# Mutating a nanobody against TeaD

The target was TeaD, a TRAP-T-associated universal stress protein.

Target sequence: MSVFRRILLPLDLTDKHDKALEIAASLAQLSGGEVTLLHVIELIPDLPREEQPDFYDALEKQARQHLQELARRLQEKQVPWHIVILYGQRADEVITYASENAMDLIVLSSHKVDLEKPLTGWATMSYKIGILAQCPVLLVK

Starting nanobody, numbered sequentially along the chain: EVQLVESGGGLVQAGESLRLSCAASGSIDDALLVGWYRQPPGKQREGVAAIASEDFKVYAESVKGRFAISKANAKNTVYLQMNSLRPEDTAVYYCKVVDYGGSYWGQGTQVTVSS

In silico complex, binder last:
């Protein structure tokens, strides 16, 4: 019936998400669905969030301000949106969130890959999400 | 992967300034976040400053107003300008880069501030 009504858009804090945002918004418009903007803040090794709350709170505040700018674009297109900020390992948190919240599509922004080194850095995280997620994953190049 | 080399540490007196540099072996244009962390003697590593863009900088409360982080993408280098140094700023300072593939740490550079 209706597919792609609960769309997850994991984002970093760069400006390189325009295509992914537009595709997610268009799919939500067609389905009558919504978009969740998600960012994962990585924890400092051996430093739980509780040990330096002011530093992590500042990171979260800045991340939220960035995501709110993107949410404004969804609002202008009359697409319902949510902002979620998580702490942990980026790929793991995306996979877990999508499963626990019954997301029916993950739209991933993809960076250019070095054809001589396609399995380094970015490619590793995208492969982990693409293989382990329990819902469709759309890679936007 | 990306390798990071910190430099600019040393021994200084309270009130003086130092500038730390973190040179990356590859491009940091696409880095999600770049930051400086420090480990004081006998203590856990703590966050000092982080930058994603000129509009996204955070500082620990203890260094706000004294330290400034910046990123020179053309040189694949991140800087930490440390002004009005205090003895409690004594630590090994580490650079960290977060990209899509994971996070990477430098080897650290010692900063010692004598009273």
């Amino acid at each position: 019936m209706s597919v792609f009504r609960r769309i997850l858009l994991p984002l970093d804090l760069t400006d390189k998400h325009d295509k992914a945002l537009e595709i997610a918004a268009s799919l939500a418009q067609l389905s009558g669905g919504e978009v969740t903007l998600l960012h994962v803040i990585e924890l400092i090794p051996d430093l739980p969030r509780e040990e330096q709350p002011d530093f992590y709170d500042a990171l979260e505040k800045q991340a939220r301000q960035h995501l709110q700018e993107l949410a404004r674009r969804l609002q202008e297109k009359q697409v319902p949106w949510h902002i979620v900020i998580l702490y942990g390992q980026r790929a793991d948190e995306v996979i877990t969130y999508a499963s626990e919240n019954a997301m029916d599509l993950i739209v991933l922004s993809s960076h250019k890959v070095d054809l001589e080194k396609p399995l380094t850095g970015w490619a590793t995280m995208s492969y982990k999400i693409g293989i382990l997620a329990q819902c469709p994953v759309l890679l936007v190049k | 992967e990306v390798q990071l080399v910190e430099s600019g540490g040393g021994l200084v007196q309270a009130g003086e300034s130092l500038r730390l540099s973190c040179a990356a072996s590859g491009s940091i244009d696409d880095a999600l976040l770049v930051g400086w962390y420090r480990q004081p003697p006998g203590k856990q590593r703590e966050g000092v400053a982080a930058i994603a863009s000129e509009d996204f900088k955070v500082y620990a409360e203890s260094v706000k107003g004294r330290f400034a982080i910046s990123k020179a993408n053309a040189k694949n280098t991140v800087y930490l300008q440390m002004n009005s140094l205090r003895p409690e700023d004594t630590a090994v300072y580490y650079c960290k880069v977060v990209d899509y593939g994971g996070s990477y740490w430098g080897q650290g550079t010692q900063v010692t501030v004598s009273s």

All the structures and binding effects I describe came from a prediction model, and none were measured at the bench.

## 1. F56I and Y100F

We began with two aromatic residues on the binder. Phe56, in CDR2, rested against the target's Leu13, Gln62 and Ala63, while Tyr100, in CDR3, hydrogen-bonded to the target's Asp12 and His111.

Computed binding went down sharply, and the model could not place the variant reliably. Losing the tyrosine hydroxyl or the ring at 56 could each have contributed.

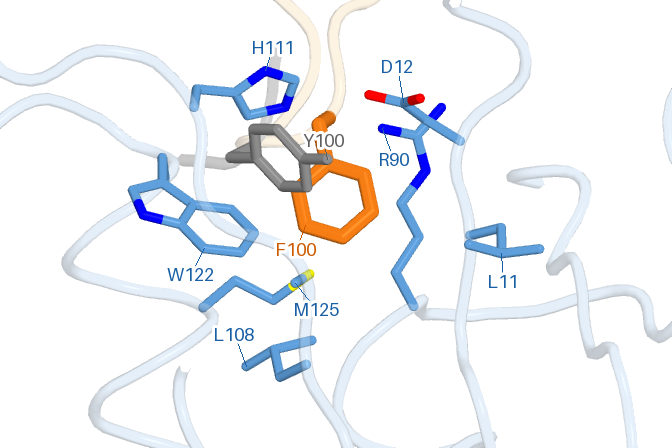
Y100F near the target's Asp12, His111 and Met125, with the old side chain gray, the new one orange and target residues blue. Throughout, dashed lines are the polar contacts of just the one model drawn; only those that persist from model to model count as bonds in the text.

## 2. F56M and V58E

Next, a change at Phe56 was paired with one at its CDR2 neighbour Val58, which sat against the target's Phe55, Ala58, Leu59 and Gln62.

By the model, this variant was far less likely to bind. It had no trustworthy docked position. Burying a charge on that largely hydrophobic helix face was probably costly, although methionine may share the blame.

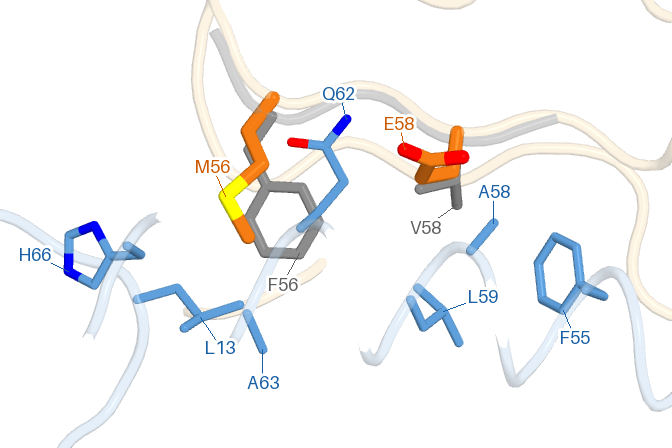
F56M and V58E laid onto the earlier design's pose, beside the target's Leu13, Phe55, Leu59 and Gln62.

## 3. V98D

In CDR3, the binder's Val98 only grazed the target's Glu42 and Arg90.

Computed binding went up, making this the best design so far. Asp98 formed a salt bridge with Arg90, which apparently outweighed having a like charge, Glu42, nearby.

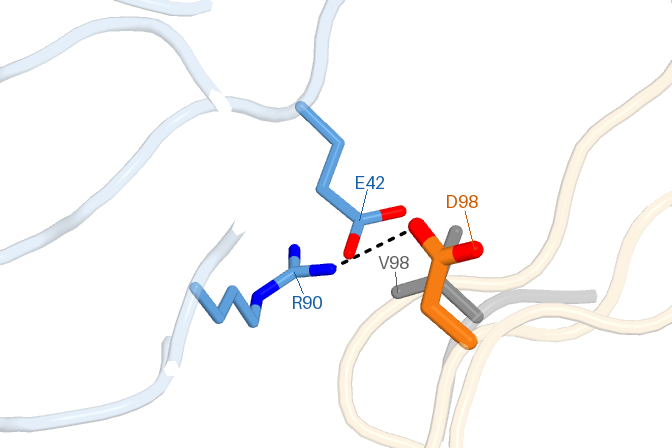
V98D with the target's Glu42 and Arg90.

## 4. L32K and F56Y

With Asp98 in place, we turned to the binder's Leu32, in CDR1, which lay against the target's Asp12 and Arg90. Phe56, on the patch around the target's Leu13 and Gln62, changed too.

The pair was less likely to bind, by the model. Tyr56 gained a hydrogen bond to the target's His66, but Lys32 found no lasting partner, and the binder's Asp29 and Asp30 let go of the target's Lys16. Perhaps Arg90 repelled the lysine, unsettling CDR1.

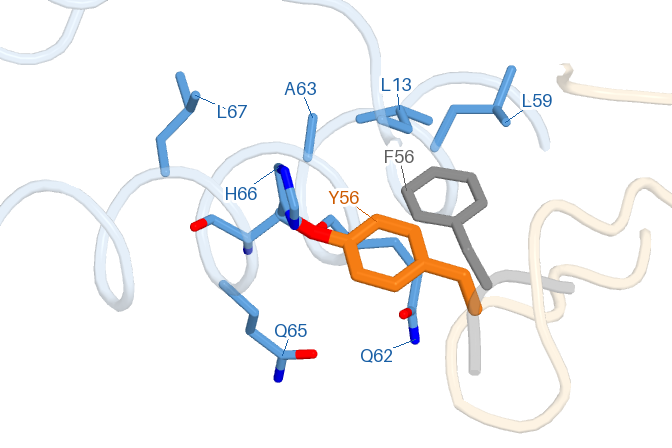
F56Y among the target's Leu13, Gln62 and His66.

## 5. S103D

The binder's Ser103, in CDR3, hydrogen-bonded to the target's Glu42.

Computed binding stayed about level, so serine remained. Aspartate replaced that bond with an encounter between like charges. Elsewhere, the binder's Tyr100 gained a bond to the target's His111, which may have compensated.

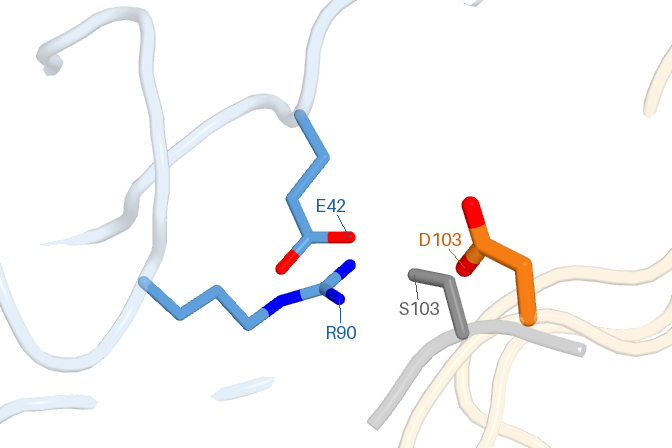
S103D with the target's Glu42 and Arg90.

## 6. L32D and Y100W

Here the binder's Leu32 still leaned on the target's Asp12 and Arg90. Tyr100 hydrogen-bonded to Asp12 and contacted the target's His111 and Met125.

The model made this variant more likely to bind, and both mutations were carried forward. Asp32, though close to the acidic Asp12, formed a salt bridge with Arg90 and a hydrogen bond to the target's Leu13 backbone. Trp100 spread across the target's Pro10, Leu11, Asp12, Arg90 and Met125. Both the polar bonds and the broader ring could have helped.

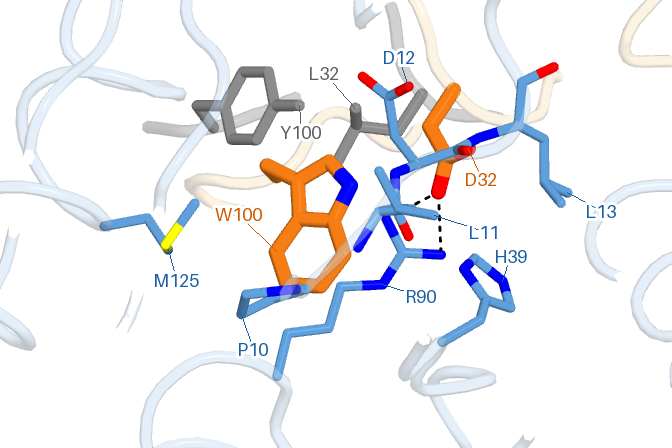
Y100W and L32D with the target's Pro10, Asp12, Leu13, Arg90 and Met125.

## 7. D30K and F56N

In CDR1, the binder's Asp30 made a salt bridge with the target's Lys16. Phe56 covered the target's Leu13, Gln62 and Ala63.

Down went computed binding. Lys30 merely brushed the target's Thr14 and Asp15, and Asn56 held only Gln62, now with a hydrogen bond. That bond seemingly could not repay the lost salt bridge and hydrophobic contact.

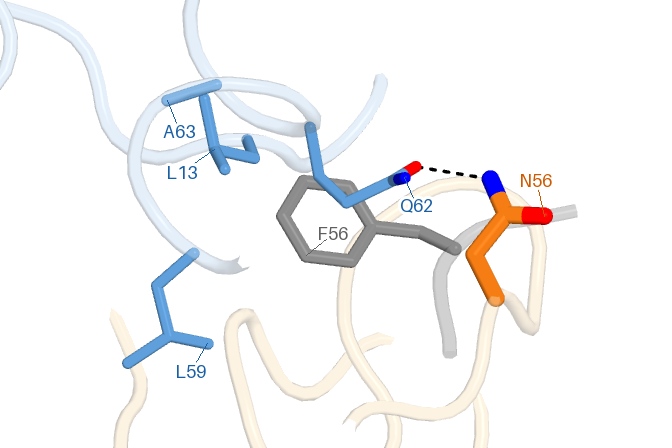
F56N beside the target's Leu13, Gln62 and Ala63.

## 8. E54D, D99L and G101D

The binder's Glu54, in CDR2, had no consistent partner. In CDR3, Asp99 skimmed the target's Arg90 and Gly121, and Gly101 made a backbone hydrogen bond with Gly121.

Together these mutations raised computed binding, giving a new best design so far. The pose shifted. The binder's Asp54 hydrogen-bonded to the target's Gln62, and the Leu99 backbone to Arg90. Asp101 bonded to the target's His111 and Ser126 and paired backbones with Met125. That network was an attractive explanation, but three residues had changed at once.

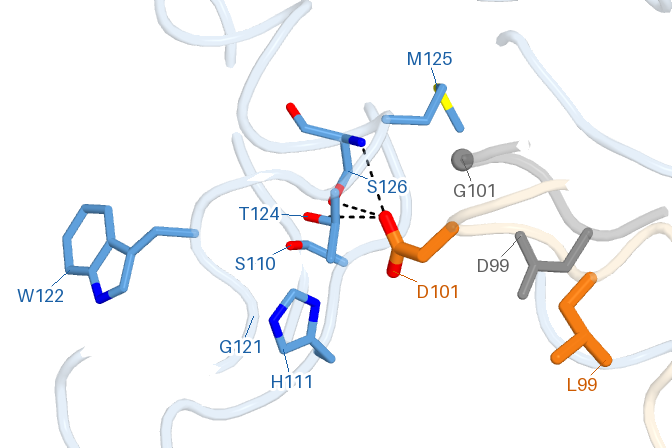
G101D and D99L near the target's His111, Gly121, Met125 and Ser126.

## 9. D32G, A52Q and L99P

At this point, the binder's Asp32 held the target's Arg90 and Leu13 backbone. Ala52, in CDR2, scarcely reached the target's Gln62, and Leu99 made its backbone bond to Arg90.

This combination was much less likely to bind, by the model. Pro99 kept the backbone bond and Gln52 met Leu13, but Gly32 lost both aspartate interactions. The binder's Ser53 and Asp54 also lost hydrogen bonds. I suspect the missing carboxylate, though proline could also have strained CDR3.

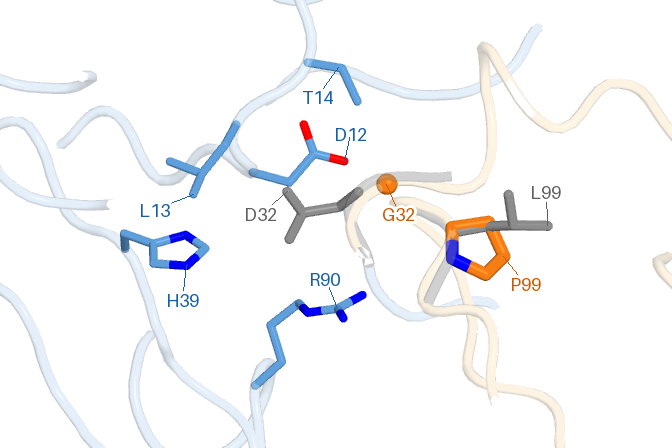
D32G and L99P with the target's Asp12, Leu13, Thr14 and Arg90.

## 10. W100K

The binder's Trp100 now filled a pocket lined by the target's Pro10, Leu11, Asp12, Lys16, His17, Leu108 and Met125, and hydrogen-bonded to the target's Ser109 backbone.

Computed binding fell steeply on this one mutation. Lys100 made only glancing contacts, and the binder's Asp101 lost its backbone pairing with Met125. A thin, charged chain evidently could not replace the broad indole ring.

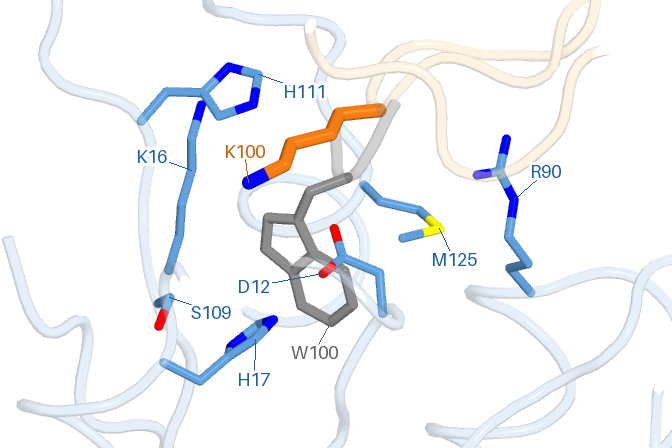
W100K with the target's Asp12, Lys16, His17, Ser109 and Met125.

## 11. D54E

The binder's Asp54 hydrogen-bonded to the target's Gln62, and this variant restored the original glutamate.

By the model, binding became less likely. Glu54 found no stable contact, and neighbouring Ser53 lost its bond to the target's Leu13 backbone. With the charge unchanged, the extra methylene probably spoiled the geometry, suggesting that E54D had contributed to the earlier gain.

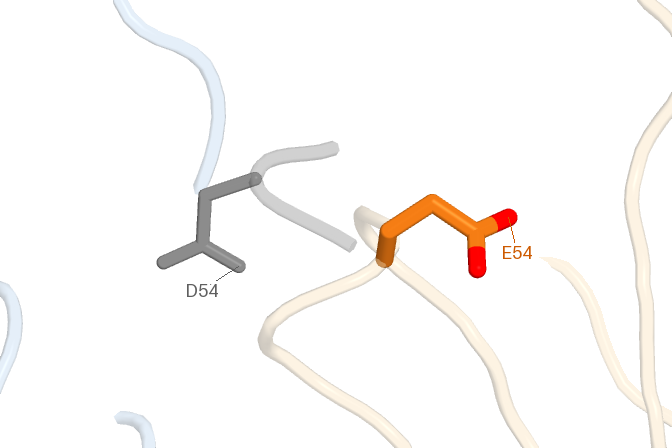
D54E with the old binder laid onto the new pose and no target residue close enough to draw.

## 12. F56Y

This time the binder's Phe56 changed alone. It now lay against the target's Ala58 and Gln62.

Computed binding hardly moved, and phenylalanine stayed. Tyr56 still touched Gln62, and its hydroxyl gained no bond. This tolerance hinted that lysine had been the problem in variant 4, although the pose had since shifted.

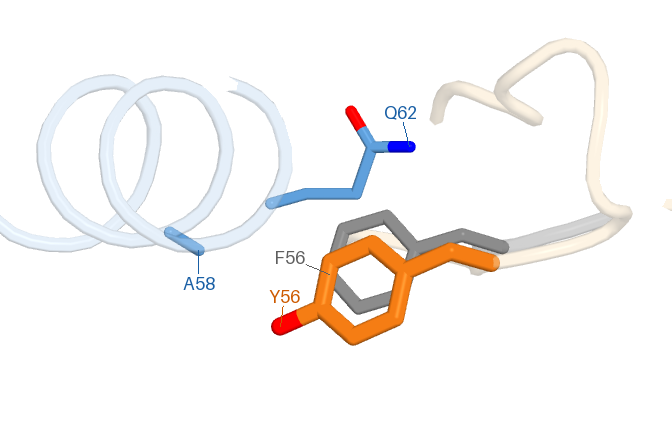
F56Y beside the target's Ala58 and Gln62.

## 13. A52L and D98T

The binder's Ala52 made only faint contact with the target's Gln62. Asp98 no longer bridged to the target's Arg90 but still sat near the acidic Glu42.

The variant was more likely to bind, by the model, and became the best design so far. Leu52 settled against the target's Leu59 and Gln62, while Thr98 hydrogen-bonded to Glu42. Filling a gap and relieving repulsion could both have helped, even though the binder's Asp32 lost its salt bridge to Arg90.

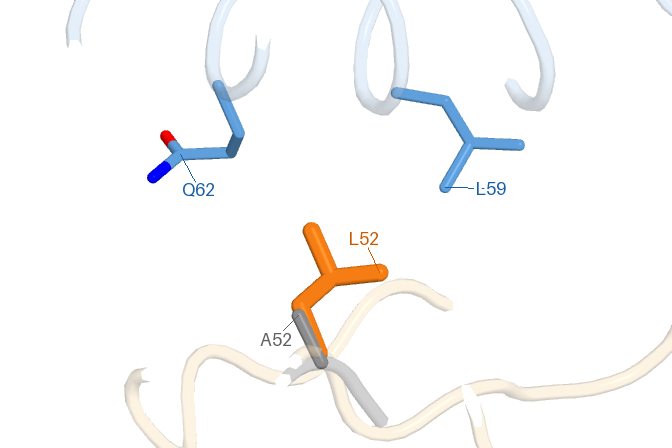
A52L against the target's Leu59 and Gln62.

## 14. D32L and W100Y

Two binder positions then returned to their starting residues. Asp32 had been bonding to the target's Leu13 backbone, and Trp100 occupied its pocket.

There was a large drop in computed binding. Leu32 touched only the target's Asp12, and Tyr100 only His111. The binder's Thr98 and Asp101 lost hydrogen bonds too, as though vacating the pocket had loosened CDR3, though the leucine might also have mattered.

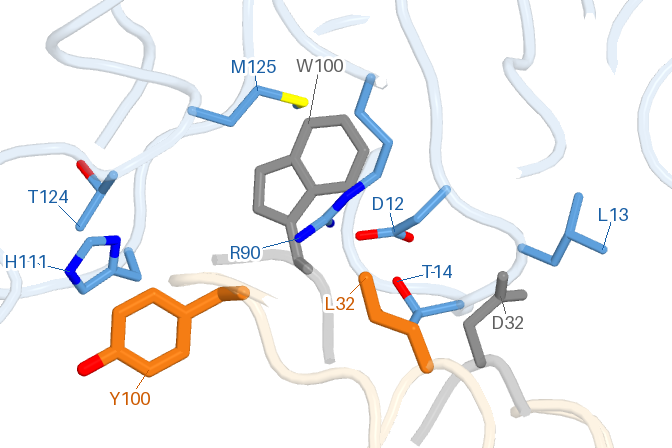
W100Y and D32L near the target's Asp12, Leu13, His111 and Met125.

## 15. K96V, T98Y and D101T

All three mutations were in the binder's CDR3. Lys96 formed a salt bridge with the target's Glu42, and Thr98 hydrogen-bonded to it. Asp101 bonded to the target's His111 and Ser126.

The model judged this variant less likely to bind. Val96 lost touch, Tyr98 simply leaned on Glu42, and Thr101 kept the backbone pairing with the target's Met125 but not the bonds to His111 and Ser126. Losing polar partners at both sites was the likely cost.

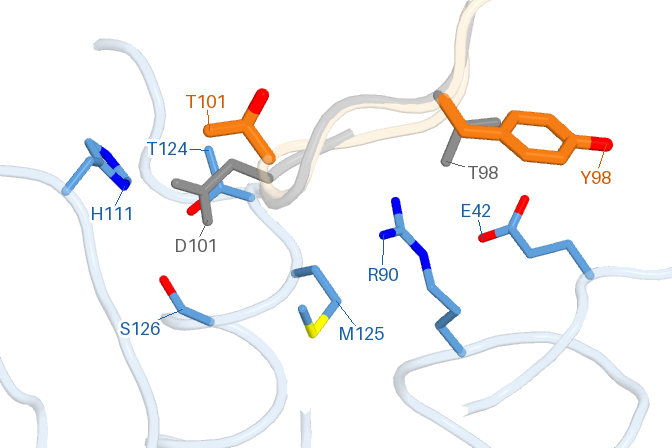
D101T and T98Y with the target's Glu42, His111, Met125 and Ser126.

## 16. K96N and T98D

This variant altered just the binder's Lys96 and Thr98, both partners of the target's Glu42.

Computed binding declined. Asn96 made no persistent contact, Asp98 put negative charge beside Glu42, and the binder's Ser103 lost its bonds to Glu42 and Arg90. Aspartate had helped in variant 3, but there it had reached Arg90, with Lys96 still present. Its value apparently depended on its surroundings.

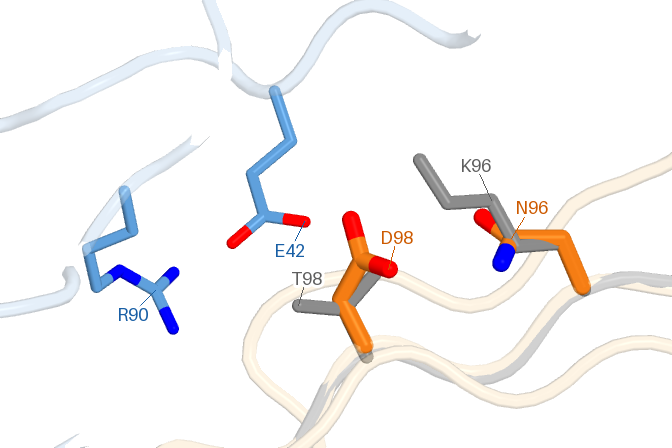
T98D and K96N with the target's Glu42 and Arg90.

## 17. G102D

The binder's Gly102, in CDR3, lightly touched the target's Arg90.

By the model, the variant was about as likely to bind as before, and glycine was retained. Asp102 grazed the target's Arg90 and Ala123 without forming a salt bridge. The binder's Trp100 and Asp101 lost some hydrogen bonds, so the contacts did not explain the even result.

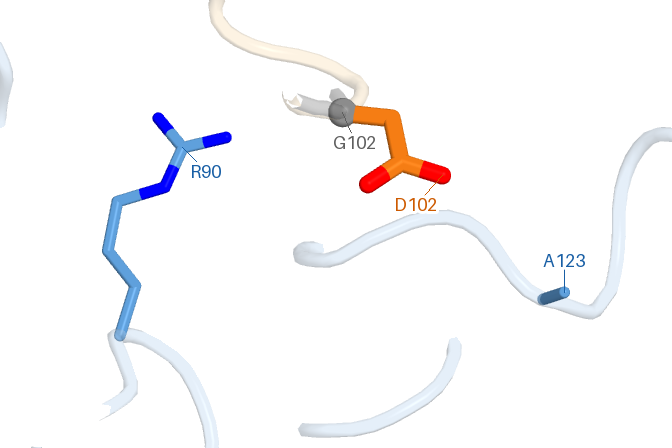
G102D near the target's Arg90 and Ala123.

## 18. Y59F and W100Y

In CDR2, the binder's Tyr59 just brushed the target's Phe55, while Trp100 sat in its pocket.

Computed binding went far down. Phe59 brushed Phe55 as before, but Tyr100 only skimmed the target's His111 and Met125, and binder residues 98, 99 and 101 lost hydrogen bonds. The resemblance to variant 14 pointed to the missing tryptophan.

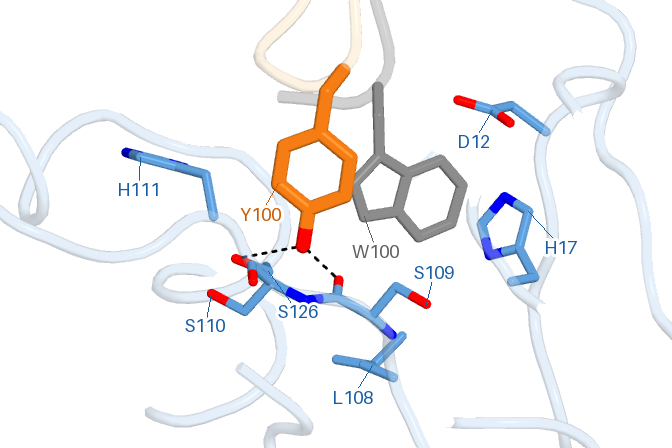
W100Y with the target's Asp12, His17, Leu108, Ser109 and His111.

## What the predictions favored

The best design overall was variant 13, carrying L32D, A52L, E54D, V98T, D99L, Y100W and G101D. By the model, it was far more likely to bind than the starting nanobody, with a confidently predicted interface.

Final sequence: EVQLVESGGGLVQAGESLRLSCAASGSIDDADLVGWYRQPPGKQREGVAAILSDDFKVYAESVKGRFAISKANAKNTVYLQMNSLRPEDTAVYYCKVTLWDGSYWGQGTQVTVSS

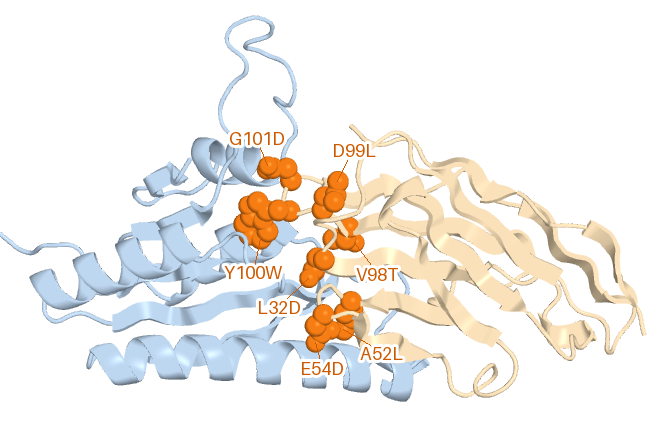
The final complex, with the target pale blue, the binder pale orange and side chains that differ from the start as orange spheres.

So what did this target want? Above all, the predictions favored tryptophan at binder position 100, filling the pocket around the target's Pro10, His17, Leu108 and Met125. Every variant replacing it with lysine or tyrosine fared far worse.

Around that anchor, they favored well-matched polar groups: Asp101 for the target's His111 and Ser126, Lys96 and Thr98 for its Glu42, and Asp32 for its Leu13 backbone. Most of that evidence came from combined mutations. At binder position 54, aspartate beat glutamate in a direct comparison.

Against the target helix bearing Phe55, Leu59 and Gln62, the preferred binder side chains were hydrophobic: Leu52, Val58 and an aromatic ring at 56. The predictions argued against shrinking the tryptophan anchor, stripping Glu42 of its partners and, more tentatively, placing charge at binder position 58 or lysine at 30 or 32. Extra acids at 102 and 103 brought no computed gain.